How does a binder grip a surface where greasy side chains sit among charged ones? It has to cover the nonpolar groups while leaving the charges with water or a suitable partner. That was the problem posed by a PH domain-containing protein from Rhodobacterales, and the binder facing it was a nanobody of 118 residues. Every structure and binding effect described here came from computation, and none was measured.

The target sequence: MEKFNFIVDVMNNGPIERMESFVHEEFLFFKEYGMQDRGEWLSEIRELVEGDWQFKEPNLVAENEDVLVFNHIVLDDGQKFRVTAVNFSKDGQTWRLSTHRTLIKD

The starting nanobody, numbered sequentially rather than by an antibody scheme: QVKLEESGGGLVQAGGSLRLSCAASGSTISRYDSGWFRQAPGKEREFVADITPGSGSTYYADSVKGRFTIYRDNYKNTVYLQMNSLKPEDTAVYYCNAEWSFEQKYYWGQGTQVTVSS

Co-folded model of the target and the binder:
């Protein structure tokens, strides 16, 4: 739970500089329709952390030295989604990230 | 926060061209992953094109590669979609979007109708 707790704390409480040392220089975030490099991703994350971002219902699925899988809840356009994040590590840092969201029906 | 307004849609003959515009207000569009989706009646919304924050790397659906070009004008806070060699199957409502990728949260414009006649 070490990496999971760290990510939740930084995203909820900042400062974003804590995340910068955790993110590998070769970091890529794979999106359904493209990808972001380290600079692009951290730029977006800074906007969230310096704003009012808070995880909703963060839930650890699996964690070891190589991989971290967790999910959380996002409200978007009046609908509730579960967003699942899959992180891979390299040299003790987050190296690859992918996310997927699924609709939560009432 | 960010508000998006599409324009430039209309009726065009097959083989023609249109340029769609997505004017952003309330925030700077280059901070977002932004792009275009489209939806034909009775079909699911489908991806068209994407432009990344800052660097402006671009990604396209296979069905539009070589015909459509996405680009951003940061001074005008506007994302464009240049559509060339239009086909009847490109007929749809085109939606501009901005995305916070960590949240997978999307901000959508109202849509602009593109109709391609044979």

The nanobody's CDR3 reached a nonpolar cluster that included the target's M11, W41, I45 and L48, and ran alongside the strand bearing T99 to R101. CDR2 met the target's helical E40 and the stretch around G34. Each round mutated the template, meaning the best design so far, and was judged against it.

## Round 1: Positions 102 and 106

Two CDR3 mutations came together, F to Y at position 102 and Y to R at position 106. F102 had nestled among the target's M11, W41, I45, L48, W53 and F55, with a backbone hydrogen bond to E44. Y106 had rested on the target's R101 and bonded through its backbone to D76.

The pair gave a predicted loss. No reliable binding pose emerged, so the blame could not be assigned. A hydroxyl in nonpolar surroundings and an arginine beside the target's R101 were both plausible liabilities.

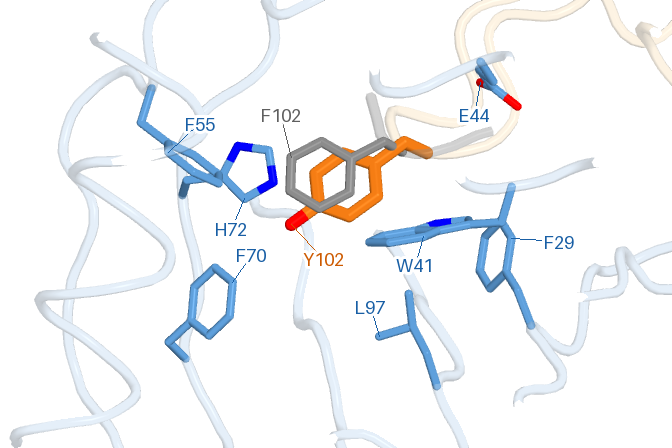
F to Y at binder position 102, with the old side chain in gray, the new one in orange and target residues, including W41, E44 and F55, in blue. Each close-up shows one of several predicted models, with close polar atoms joined by dashes; the text follows the consensus of the predictions, so the two can differ.

## Round 2: Position 104

The mutation was Q to Y at position 104 in CDR3. The glutamine had lain along the target's T99, H100 and R101, hydrogen bonding to the T99 side chain and to the strand's backbone.

The modelled interface deteriorated sharply, and the nanobody could not be placed with confidence. A rigid ring probably could not follow the strand as a slender, flexible polar side chain had.

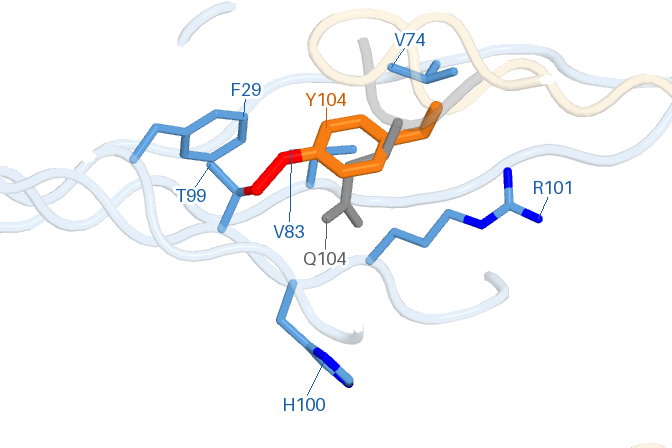
Q to Y at binder position 104, with the target's T99, H100 and R101.

## Round 3: Position 102

Next came F to R at position 102, replacing the ring that sat among the target's M11, W41, I45, L48, W53 and F55.

The predicted loss was large, and there was no trustworthy pose to inspect. Burying a charge among such side chains would strip it of water and offer little in return, which was the likely cost.

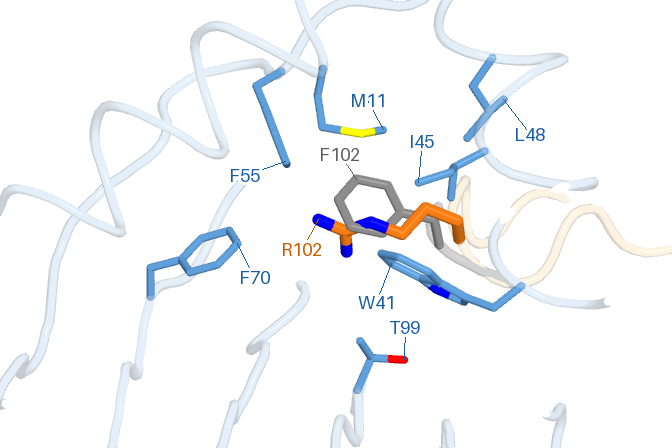
F to R at binder position 102, with the target's M11, W41, I45, L48 and F55.

## Round 4: Position 59

In CDR2, the mutation was Y to N at position 59, where the tyrosine had leaned on the target's G34.

This design was inferior by the score. The asparagine left G34 and only grazed the target's Y33. Glycine leaves its backbone exposed for a neighbor to lie against, and asparagine apparently covered it poorly.

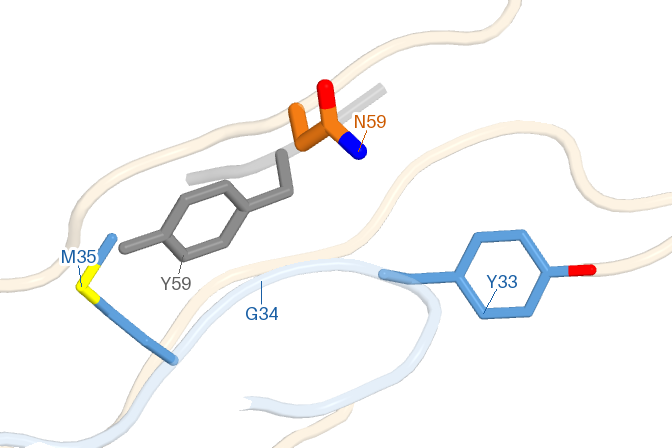
Y to N at binder position 59, with the target's Y33, G34 and M35.

## Round 5: Position 102

F to Q at position 102 put a neutral amide in place of the ring that filled the target's nonpolar cluster.

The mutation was expected to reduce affinity. Glutamine still touched the target's W41, I45 and L48, but lost M11, W53, F55 and the backbone bond to E44. The binder's Q104 also loosened its hold on the target's T99 and H100, suggesting that position 102 helped seat the rest of the loop.

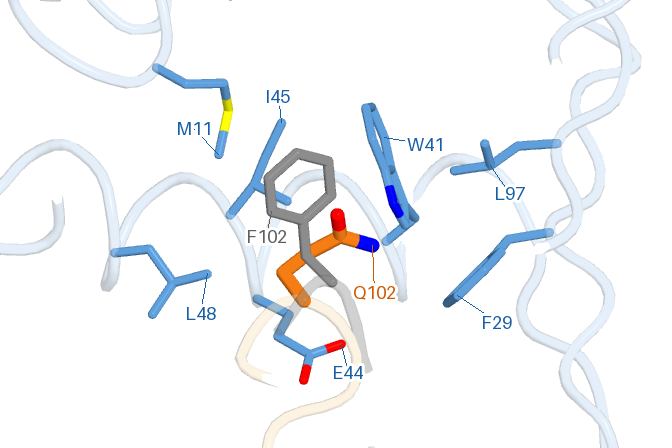
F to Q at binder position 102, with the target's M11, W41, I45 and L48.

## Round 6: Position 59

The tyrosine lying on the target's G34 was replaced again, by Y to T at position 59.

The score was essentially unchanged, and the template stayed. Threonine packed against the target's Y33 and G34. Elsewhere, the binder's D50 gained a salt bridge to the target's K31 and its E103 reached V74, while its Q104 stopped packing on T99. Read alongside the asparagine, this suggested that keeping contact with G34 mattered more than having a ring.

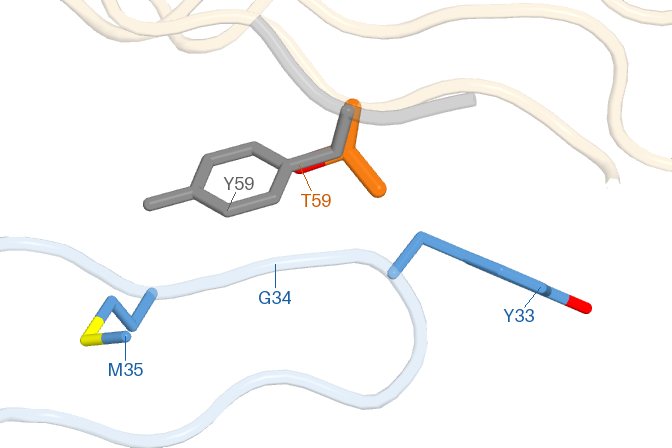
Y to T at binder position 59, with the target's Y33, G34 and M35.

## Round 7: Positions 102 and 106

This round combined F to Y at position 102 with Y to W at position 106. The old residues had occupied the target's nonpolar cluster and contacted its D76 and R101, respectively.

Together the mutations were expected to hurt, and the pose was too uncertain to read. The pair shared Y102 with round 1, which cast suspicion on that residue but left the effect of tryptophan unknown.

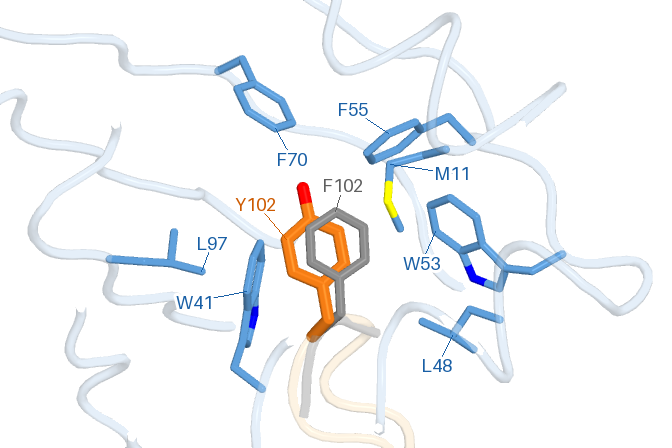
F to Y at binder position 102, with the target's M11, W41, L48, W53 and F55.

## Round 8: Position 102

Here F to Y at position 102 stood alone, adding just a hydroxyl to the ring held between the target's M11, W41, I45, L48, W53 and F55.

The result was a predicted loss. Tyrosine kept all the phenylalanine's contacts, yet the binder's D33 and S101 lost hydrogen bonds to the target's Q36, and its E99 lost a salt bridge to K31. Accommodating the hydroxyl may have shifted the nanobody enough to break them. This mutation could have accounted for the losses in rounds 1 and 7, so position 106 remained an open question.

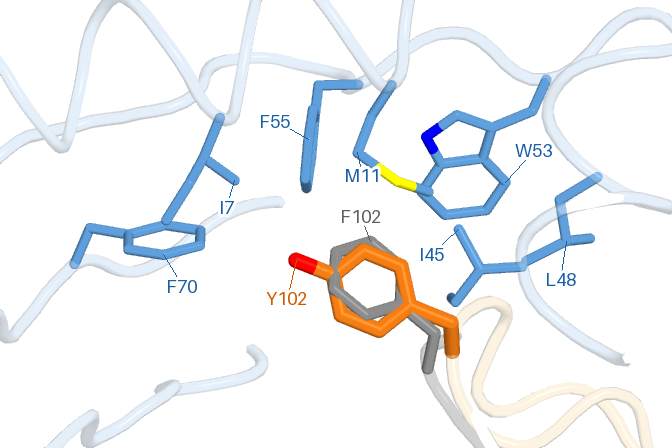
F to Y at binder position 102, with the target's M11, I45, L48, W53 and F55.

## Round 9: Position 101

The mutation was S to R at position 101 in CDR3. Serine had touched the target's F29 and K31, hydrogen bonded to Q36, and bonded through its backbone to E44.

The modelled interface deteriorated. Arginine kept the packing and the backbone bond, but only rested against the target's Q36 and brought a positive charge close to K31. Repulsion and crowding probably outweighed the contacts gained elsewhere, between the binder's D50 and the target's K31 and between its E103 and V74.

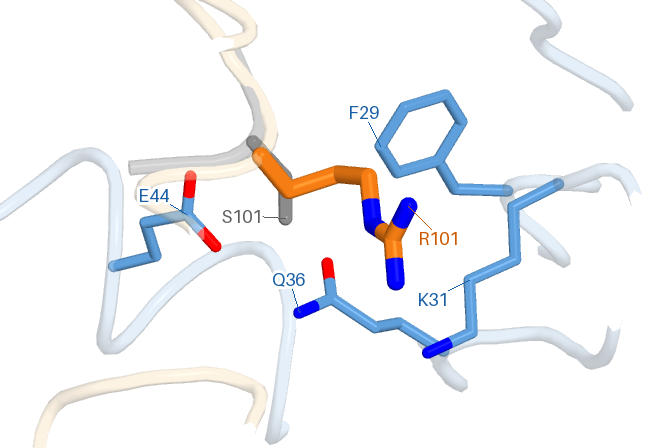
S to R at binder position 101, with the target's F29, K31, Q36 and E44.

## Round 10: Position 53

In CDR2, P to E at position 53 replaced a proline that had packed against the target's Q36.

By the score, the mutant was inferior. Glutamate lay on the target's E40 and close to E44, and the binder's S101 lost its hydrogen bond to Q36. Although the binder's Y59 gained contact with the target's Y33, adding an acid to an acidic helix face was the likely overriding cost.

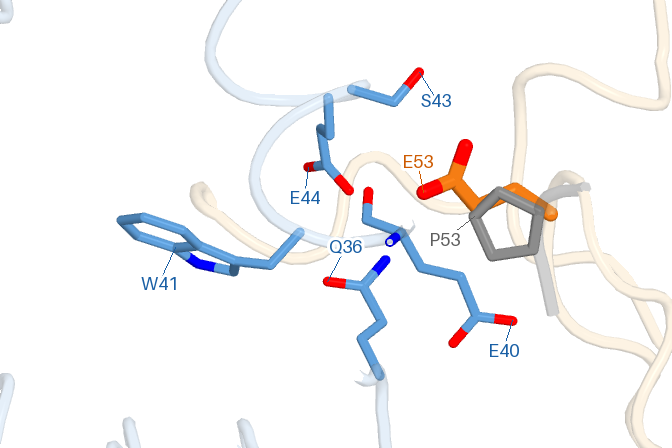
P to E at binder position 53, with the target's Q36, E40 and E44.

## Round 11: Positions 50 and 55

Two CDR2 mutations were paired, D to F at position 50 and S to D at position 55. D50 had only brushed the target's K31 and Y33, while S55 had hydrogen bonded to E40.

The combination was expected to reduce affinity, and it yielded no dependable pose. It removed an acid near the target's K31 and added one near E40. Either could have been unfavorable, and the round could not separate them.

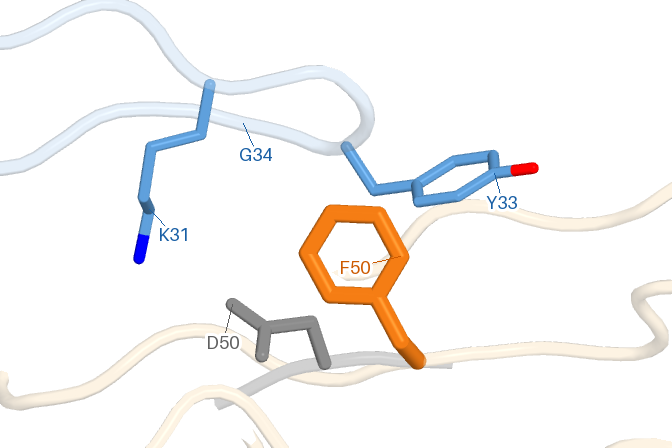
D to F at binder position 50, with the target's K31, Y33 and G34.

## Round 12: Position 52

T to Y at position 52 enlarged a CDR2 residue that had packed on the target's E40 and hydrogen bonded to it.

A predicted loss followed, with the binding pose left unresolved. Both residues carry a hydroxyl, but tyrosine holds it much farther from the backbone, perhaps too far to keep the bond without crowding the interface.

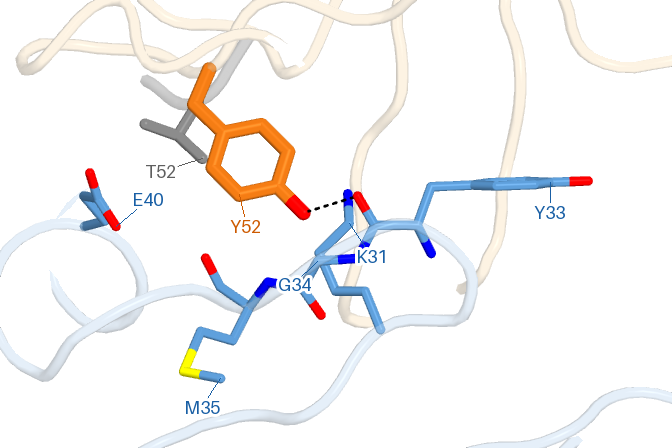
T to Y at binder position 52, with the target's Y33, G34, M35 and E40.

## Round 13: Positions 55 and 104

The mutations were S to K at position 55 and Q to R at position 104. Serine had bonded to the target's E40, and glutamine to the strand from T99 to R101.

This pair gave a predicted gain and became the template. K55 formed a salt bridge with the target's D37 while packing on E40. R104 kept hydrogen bonds to the target's T99 and the backbone bond to R101, though it packed less widely, and the binder's W100 slipped off L48. Added positive charge plausibly suited this acidic target, but neither mutation could be credited alone.

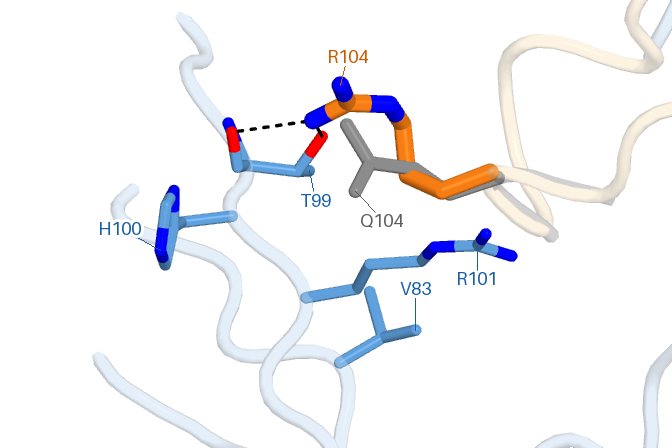
Q to R at binder position 104, with the target's T99, H100 and R101.

## Round 14: Position 53

On the new template came P to L at position 53. The proline by then made only glancing contact with the target's Q36 and E40.

The modelled interface improved greatly, and leucine was carried forward. It packed on the target's E40, S43 and E44, likely covering their carbon atoms without the repulsion that glutamate had brought. The binder's D50 formed a salt bridge with the target's K31, and its D33 settled against Q36. These gains apparently outweighed D33 nearing the target's E44 and the binder's S101 losing a hydrogen bond to K31.

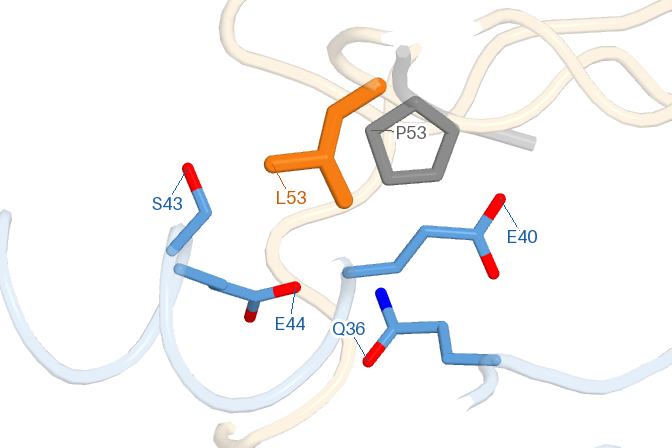
P to L at binder position 53, with the target's E40, S43 and E44.

## Round 15: Position 102

F to V at position 102 put a smaller hydrocarbon where the ring had spanned the target's nonpolar cluster.

Valine was expected to hurt. It kept the backbone bond to the target's E44 and touched I45 and L48, but no longer reached M11, W41, W53 or F55. The pocket seemed to require size as well as nonpolar character.

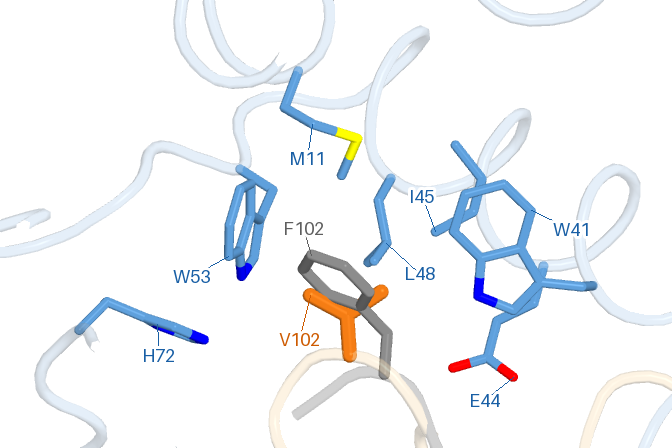
F to V at binder position 102, with the target's M11, W41, I45, L48 and W53.

## Round 16: Position 55

The mutation was K to Y at position 55, where lysine had paired with the target's D37 and lain against E40.

The design proved inferior by the score. Tyrosine retained the packing on the target's E40 but gave up the salt bridge. That pointed to the charge as useful in itself, supporting a contribution from K55 in round 13.

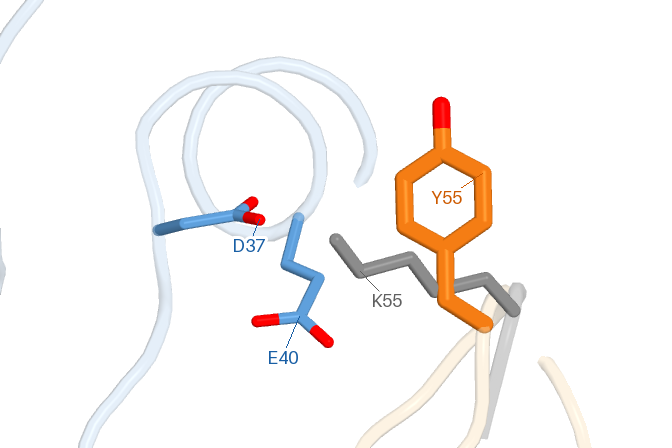
K to Y at binder position 55, with the target's D37 and E40.

## Round 17: Position 101

S to A at position 101 removed a hydroxyl. In this template, the serine had touched the target's F29, hydrogen bonded to Q36 and bonded through its backbone to E44.

The mutation was expected to enhance affinity, and it was kept. Alanine gave up the bond to the target's Q36, but packed on F29 and K31 and preserved the backbone bond. The serine's bond may not have repaid the cost of taking its hydroxyl out of water. Together with the arginine result, this suggested a snug site suited to a small nonpolar group.

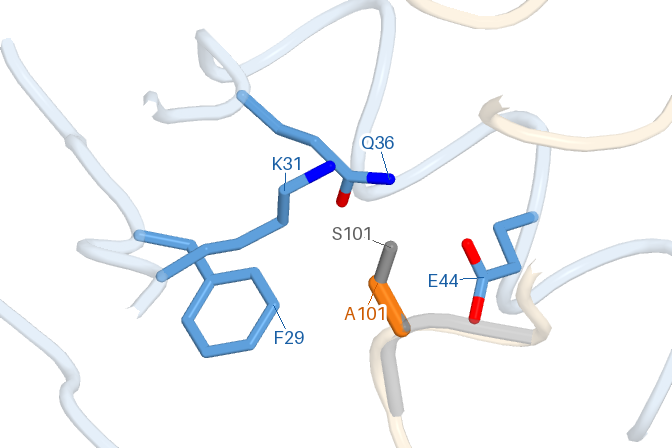
S to A at binder position 101, with the target's F29, K31, Q36 and E44.

## What the target asked for

The best design came from round 17 and carried L53, K55, A101 and R104. It was far superior to the start by the score, and its interface was predicted with confidence.

Its sequence: QVKLEESGGGLVQAGGSLRLSCAASGSTISRYDSGWFRQAPGKEREFVADITLGKGSTYYADSVKGRFTIYRDNYKNTVYLQMNSLKPEDTAVYYCNAEWAFERKYYWGQGTQVTVSS

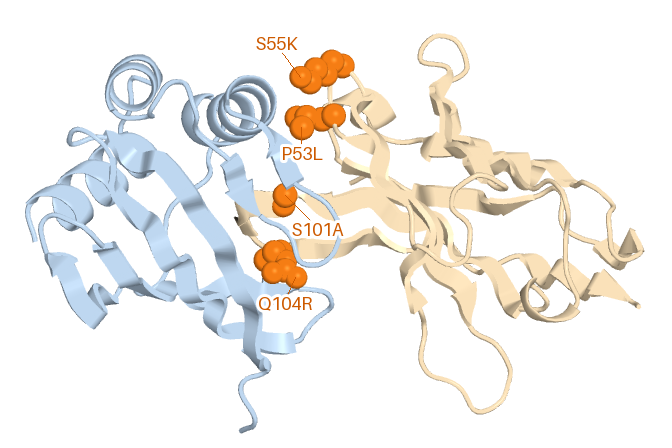
The whole final complex, with the target in pale blue, the binder in pale orange and the side chains that differ from the start as orange spheres.

In CDR3, the predictions favored phenylalanine at position 102, large and nonpolar enough to fill the pocket around the target's W41, with a small alanine beside it at 101. Position 104 suited a flexible hydrogen-bonding side chain along the target's T99 to R101. Arginine there also formed a salt bridge with the target's E32 in the final model, though it was never tested alone.

In CDR2, they favored leucine at 53 against the target's helix, a positive charge at 55 for its D37, a compact threonine at 52 for its E40, and tyrosine or threonine at 59 to cover its G34. Around these, the binder's D33, D50 and E99 paired with the target's K31, and its R31 with E47, while framework residues F37 and F47 packed on the target's Y33.

The predictions disfavored polar, charged or undersized replacements at 102, tyrosine at 52, 55 or 104, and asparagine at 59. They also disfavored like charges at close quarters, whether an acid at 53 beside the target's E44 or a base at 101 beside its K31.